The target was a PRC-barrel domain-containing protein from Euzebya.

Target sequence: MSAITERTDIARIIQTRPEQLKDFTVKAIDGEAGHVSGHQDEVDDRHLVVHAGGRFFGKDLVIEVDAIDRVDPENQEIHVDRIVDWVKSSPRLGA

The starting design was a helical minibinder of 63 residues: EEELIRAVERYFRRQGGDPEVRRRALRIAREAARGRLSEEEYRRVFDEINEILREDYRRRRAQ

Computed backbone of the complex, before any changes:
Amino acid sequence: MSAITERTDIARIIQTRPEQLKDFTVKAIDGEAGHVSGHQDEVDDRHLVVHAGGRFFGKDLVIEVDAIDRVDPENQEIHVDRIVDWVKSSPRLGA
Amino acid sequence: EEELIRAVERYFRRQGGDPEVRRRALRIAREAARGRLSEEEYRRVFDEINEILREDYRRRRAQ
Repeated sequence: MSAITERTDIARIIQTRPEQLKDFTVKAIDGEAGHVSGHQDEVDDRHLVVHAGGRFFGKDLVIEVDAIDRVDPENQEIHVDRIVDWVKSSPRLGA
Repeated sequence: EEELIRAVERYFRRQGGDPEVRRRALRIAREAARGRLSEEEYRRVFDEINEILREDYRRRRAQ
């Protein structure tokens, strides 16, 4: 199964099958930023909820799907073309 | 303020990257670390470094 890099295909996966992305690793260009949260029903199809931090003290952050550069289902990864600190400084869910 | 230097170094350790881009990004990050920057000035440097690294990343993936 090959990686998904086309913008429209990435948008379609988020729109139609967001639950299949739960717990995928969110990788920034300089390291791991978090994992896809199960709270995707709390945002529209232009956004992705990312859980950053540990299980007990992590927070759910909202990023734009335009930042997603590649979806790799084989390795259960979502790649963003931003640095880790960009992801971690994104708005909190419900903010 | 050394946070930006570490982010640049992590990127190049993981991605390899263009040595010229590395020098440019580190120069900007080091200059910012030497100064006393306002929150707004730091934000602009943060955004500039993110853009520099993103362009390098995209160029390498586009071949």

The site on the target combined hydrophobic side chains (I29, I83 and W86) with several aspartates (D30, D69, D81 and D85) and the arginines R70 and R82. Helix 1 of the binder lay against target residues I29 to G31, while helix 3 ran along the stretch from D81 to W86. All structures and effects described here came from a structure prediction model, not from measurement, and real binding may differ.

## Mutant 1: N50Q/Y57V

With N50Q/Y57V, predicted binding moved downward. In helix 3, N50 had rested against target R82 and hydrogen-bonded to the backbone of target I83, while Y57 had covered target I29 and D81. The mutant could not be placed reliably. A longer amide may have missed the backbone, or valine may have been too small to replace the ring.

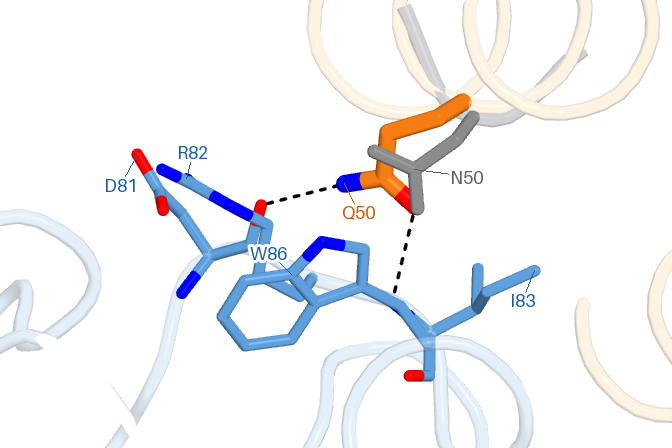
N50Q near target D81, R82, I83 and W86, with the old side chain gray, the new one orange and target residues blue. The close-ups each come from a single predicted structure, whose polar contacts are dashed; the discussion ignores those that don't recur across predictions.

## Mutant 2: R10K/N50L

The main point about R10K/N50L was that it weakened the modelled interaction. Binder R10 had formed a salt bridge with target D30. Lysine kept the charge but offered fewer hydrogen-bonding options, and the leucine side chain could not reproduce the bond from N50 to the target backbone. With no dependable complex to inspect, either could have been responsible.

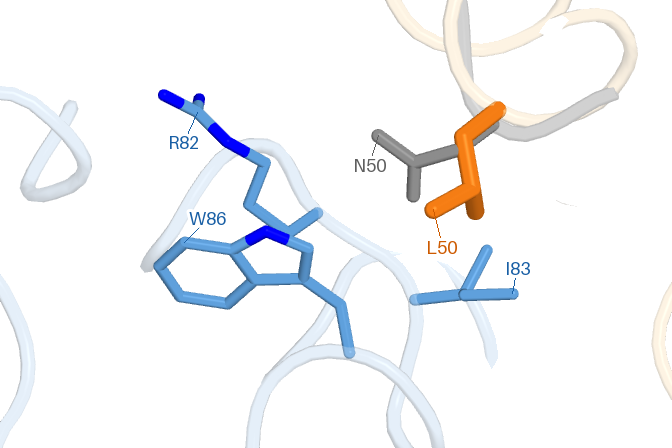
N50L, overlaid on the parent's pose, beside target R82, I83 and W86.

## Mutant 3: R14M/F46L

R14M/F46L was expected to improve binding, and it became the parent sequence, the base for further mutation. Both positions kept their target partners: D30 and G31 for M14, and I83, D85 and W86 for L46. Elsewhere, hydrogen bonds appeared from binder R10 to the backbone of target D30 and from binder Y42 to target D85. The smaller side chains may have let the helices settle better, although their contributions were not separated.

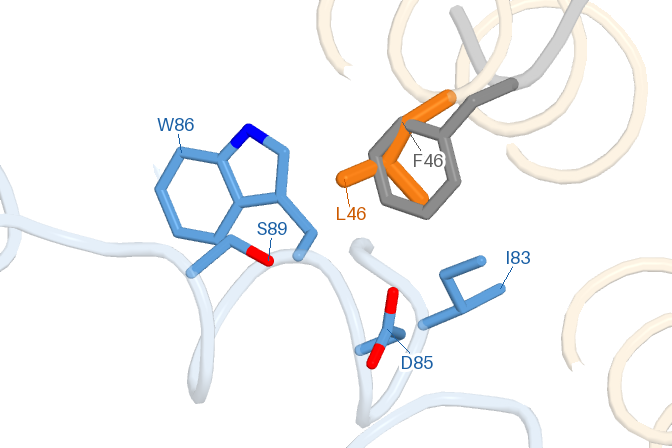
F46L among target I83, D85, W86 and S89.

## Mutant 4: Y42G

Following Y42G, predicted affinity increased relative to the parent sequence, and the mutation was kept. Glycine gave up the tyrosine's hydrogen bond to target D85 and made no lasting contact of its own. The contacts did not explain the gain, but they showed that this hydrogen bond from helix 3 was dispensable.

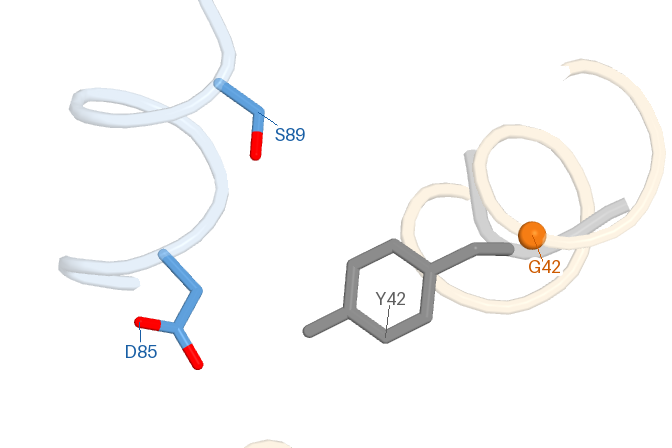
Y42G beside target D85 and S89.

## Mutant 5: Y11E

For Y11E, the direction of predicted binding was sharply downward. The ring of Y11, in helix 1, had lain against target I29, and the mutant found no convincing position on the target. Glutamate probably made a poor partner for that hydrophobic side chain, and it may also have been repelled by target D30.

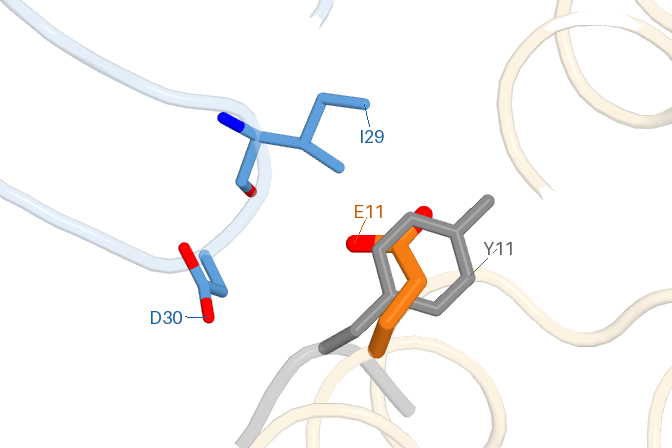
Y11E next to target I29 and D30.

## Mutant 6: R43T/R54N

What mattered about R43T/R54N was that it greatly weakened the computed interaction. Within helix 3, R43 had made no persistent contact, whereas R54 had lain along target D81 and R82 and formed a salt bridge with the former. Losing the reach and charge of R54 seemed the likelier cause, but both arginines changed together and the resulting complex was too uncertain to interpret.

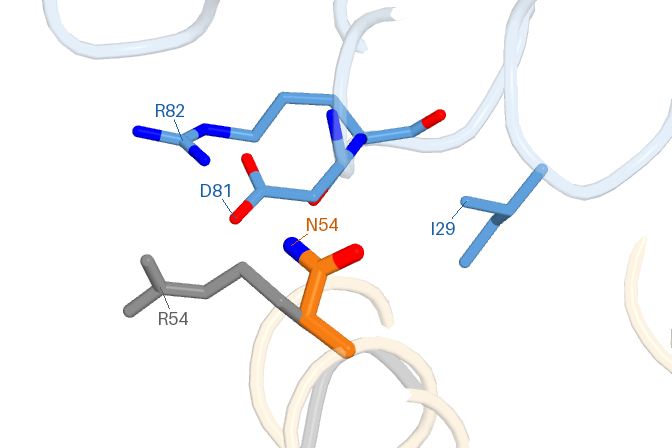
R54N, superimposed on the parent's pose, with target I29, D81 and R82.

## Mutant 7: L4I/R54Q

L4I/R54Q was expected to weaken binding. Binder L4 had only grazed target I83 and D85, and I4 held no stable contact. Q54 still lay against target D81, hydrogen-bonding to its side chain and backbone, but lost the salt bridge and the packing against target R82. The new bonds, and relief from the like charge of R82, apparently did not offset the combined losses.

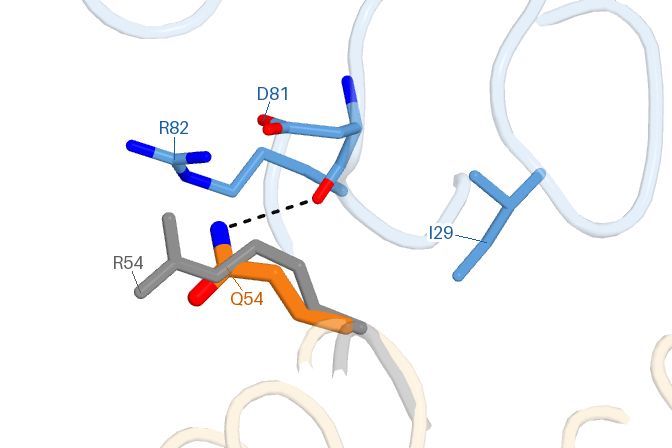
R54Q near target I29, D81 and R82.

## Mutant 8: N50M/Y57K

After N50M/Y57K, modelled affinity fell far below that of the parent sequence. There, N50 had nestled among target R82, I83 and W86 while keeping its backbone hydrogen bond, which a methionine side chain could not donate. Lysine at binder position 57 might have paired with target D81, but it lacked a ring to cover target I29. No trustworthy structure emerged to distinguish these effects.

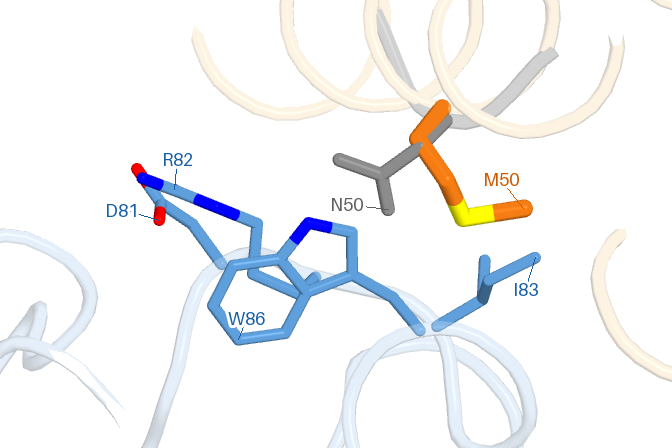
N50M, laid onto the parent's pose, with target D81, R82, I83 and W86.

## Mutant 9: Y11W

Y11W sent predicted binding steeply downward. Tryptophan preserved the aromatic character of the residue facing target I29, yet the binder could no longer be positioned with confidence. Taken with Y11E, this suggested that the site depended on the size and shape of tyrosine, and that a larger ring system did not fit.

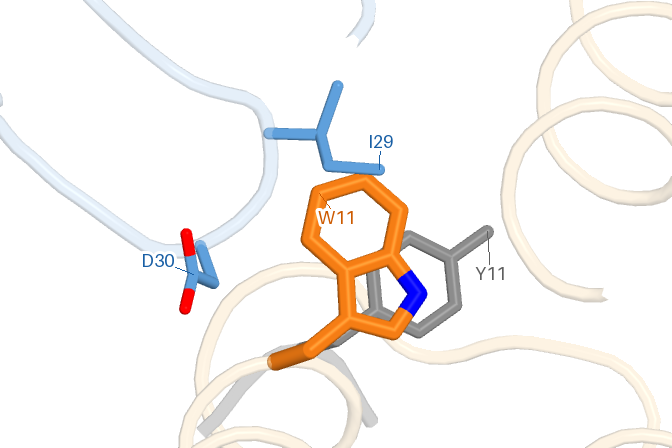
Y11W, overlaid on the parent's pose, beside target I29 and D30.

## Mutant 10: A7M/D47E

The essential result for A7M/D47E was a much weaker modelled interaction. Binder A7 had lightly brushed target D30, I83 and D85, and binder D47 had just reached target W86. The mutant gave no reliable arrangement. A small residue with faint contacts may have little spare room, so methionine could have pushed helix 1 away, though the longer acid at position 47 could also have contributed.

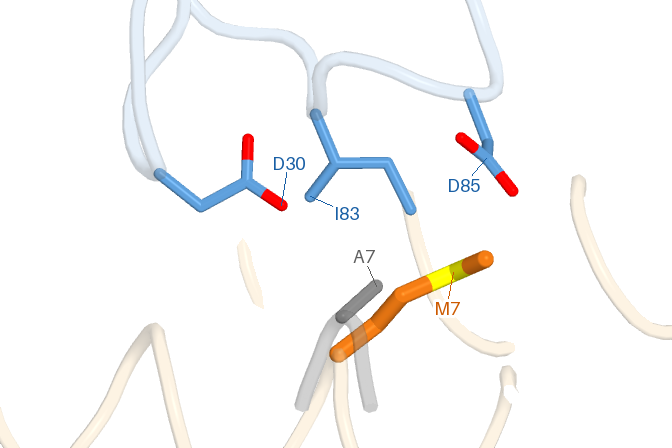
A7M among target D30, I83 and D85.

## Mutant 11: E2R/G42W

E2R/G42W was predicted to improve binding, and both mutations entered the parent sequence. W42 reached target S89, which glycine had left uncovered, and binder E3 came to rest against target D85. Position 2, at the binder's tip, had no sustained contact before or after. The added tryptophan surface was a plausible explanation, although a more positive charge might also have suited this acidic site.

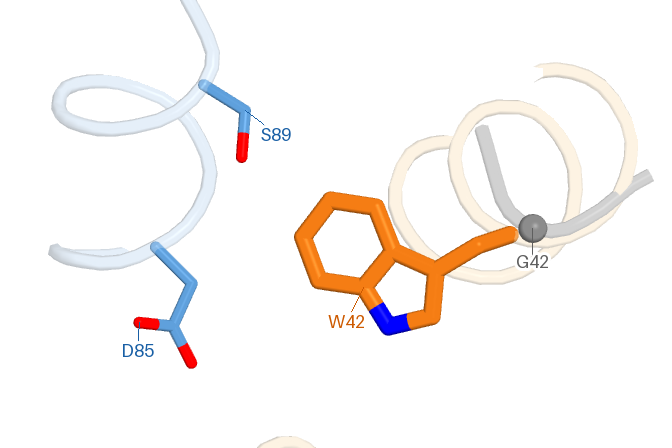
G42W beside target D85 and S89.

## Mutant 12: Q15I/W42Y

With Q15I/W42Y, computed affinity decreased greatly from that of the parent sequence. Binder Q15 had hydrogen-bonded to the backbone of target I29, which isoleucine merely skimmed, and Y42 scarcely reached target S89. Helix 1 also lost the packing of E3 on target D85, the bond from R10 to the backbone of target D30, and the contact of M14 with target G31.

New hydrogen bonds from binder R43 and D47, to target S90 and W86 respectively, did not compensate. The pattern suggested that helix 1 had lost an anchor, although the return to tyrosine at position 42 may have shared the blame.

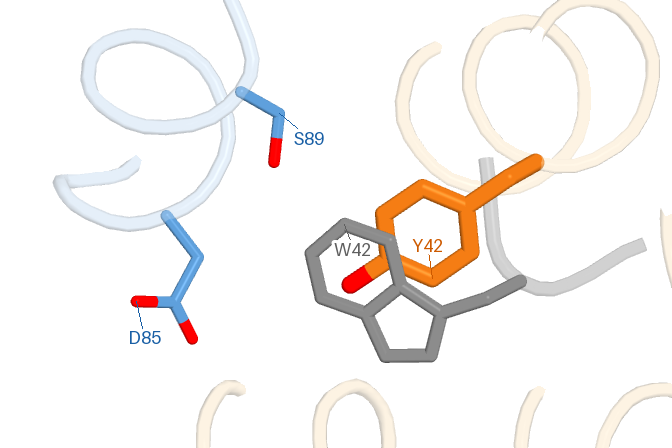
W42Y near target D85 and S89.

## Mutant 13: N50Y/Y57Q

For N50Y/Y57Q, expected binding shifted far downward, and no credible complex was obtained. Tyrosine was probably too bulky for the place where N50 met the backbone of target I83, while glutamine removed the aromatic cover from target I29 and D81. As in the earlier pairings of these positions, the two costs could not be separated.

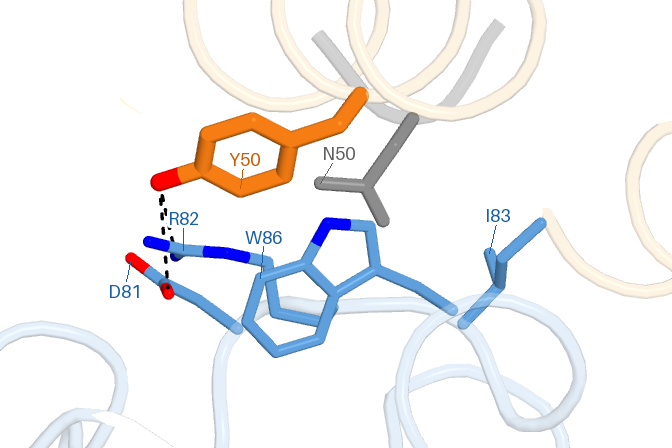
N50Y among target D81, R82, I83 and W86.

## Mutant 14: R10T/R43E

The thing to note about R10T/R43E was that it severely weakened the predicted interaction. R10 had held target D30 through a salt bridge and a backbone hydrogen bond, and R43 by this stage bonded to the backbone of target S89. The mutant's placement was uncertain, but threonine was presumably too short to substitute, and both mutations made the binder more negative opposite an acidic surface.

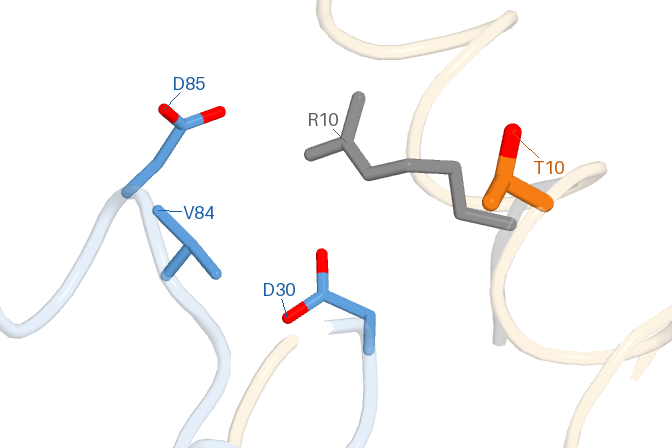
R10T, superimposed on the parent's pose, with target D30, V84 and D85.

## Mutant 15: E3R/V45A

E3R/V45A was expected to strengthen binding and became the parent sequence. Binder E3 had pressed a negative charge close to target D85, whereas R3 touched that aspartate only lightly. Neither valine nor alanine at binder position 45 engaged the target consistently. Relief of repulsion was the simplest reading, since no salt bridge formed, but an indirect effect of V45A on helix 3 remained possible.

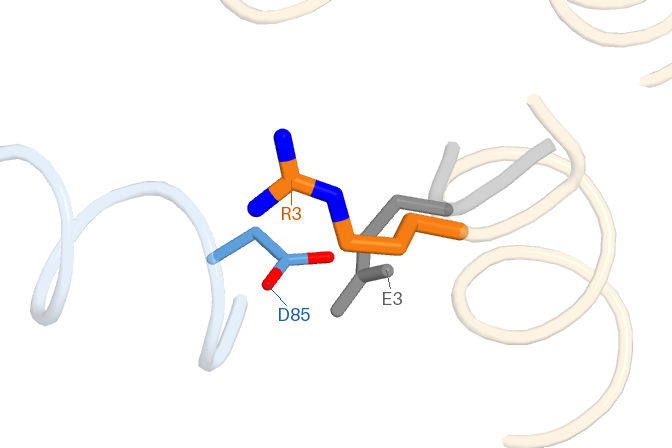
E3R beside target D85.

## Mutant 16: E39A

Following E39A, predicted affinity stayed at about the level of the parent sequence, and the mutation was not adopted. Neither side chain at this helix 3 position made lasting contact with the target, consistent with a location outside the interface.

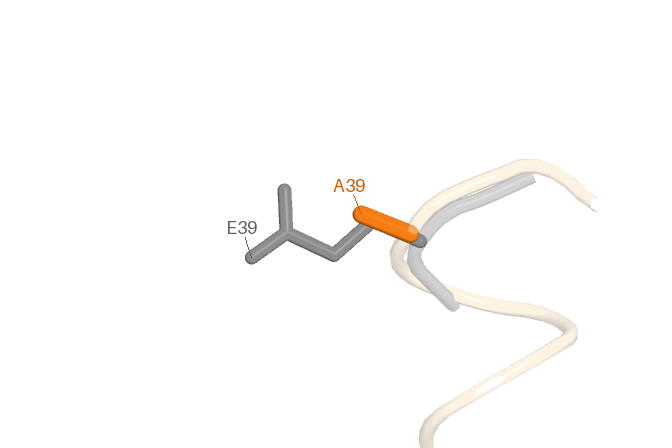
E39A, with no target residue close enough to be drawn.

## The final design and the target's preferences

The best design was mutant 15, which carried E2R/E3R/R14M/Y42W/V45A/F46L relative to the start. It was predicted to bind far better than the starting design, and its interface was modelled with confidence.

Final sequence: ERRLIRAVERYFRMQGGDPEVRRRALRIAREAARGRLSEEEWRRALDEINEILREDYRRRRAQ

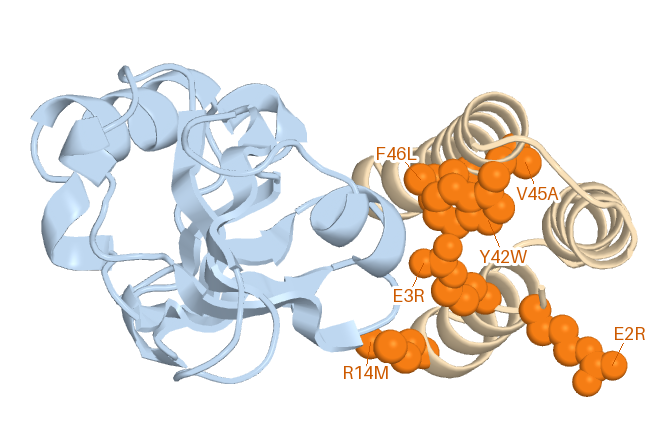
The whole final complex, with the target pale blue, the binder pale orange and side chains that differ from the start as orange spheres.

On binder helix 1, the predictions favored arginine at position 10 to hold target D30, tyrosine at 11 against target I29, and glutamine at 15 to bond to the backbone of that isoleucine. Methionine at 14 served to cover target D30 and G31.

On helix 3, they favored leucine at 46 against target I83, D85 and W86, and the short amide of asparagine at 50 for the backbone of target I83. Arginine at 54 and tyrosine at 57 supplied packing around target D81, and tryptophan suited position 42. Binder R58 and R61 formed salt bridges with target D81 and D69, respectively, but were never varied.

The predictions disfavored an acid or a larger ring at binder position 11, and tyrosine at 42. Less certainly, because the evidence came from paired mutations, they argued against bulk at 7, an acid at 3, and replacing R10, Q15, N50, R54 or Y57. Overall, they favored a binder that met the target's aspartates with positive charge, covered its isoleucines with closely fitting side chains, and preserved the hydrogen bonds to its loop backbones.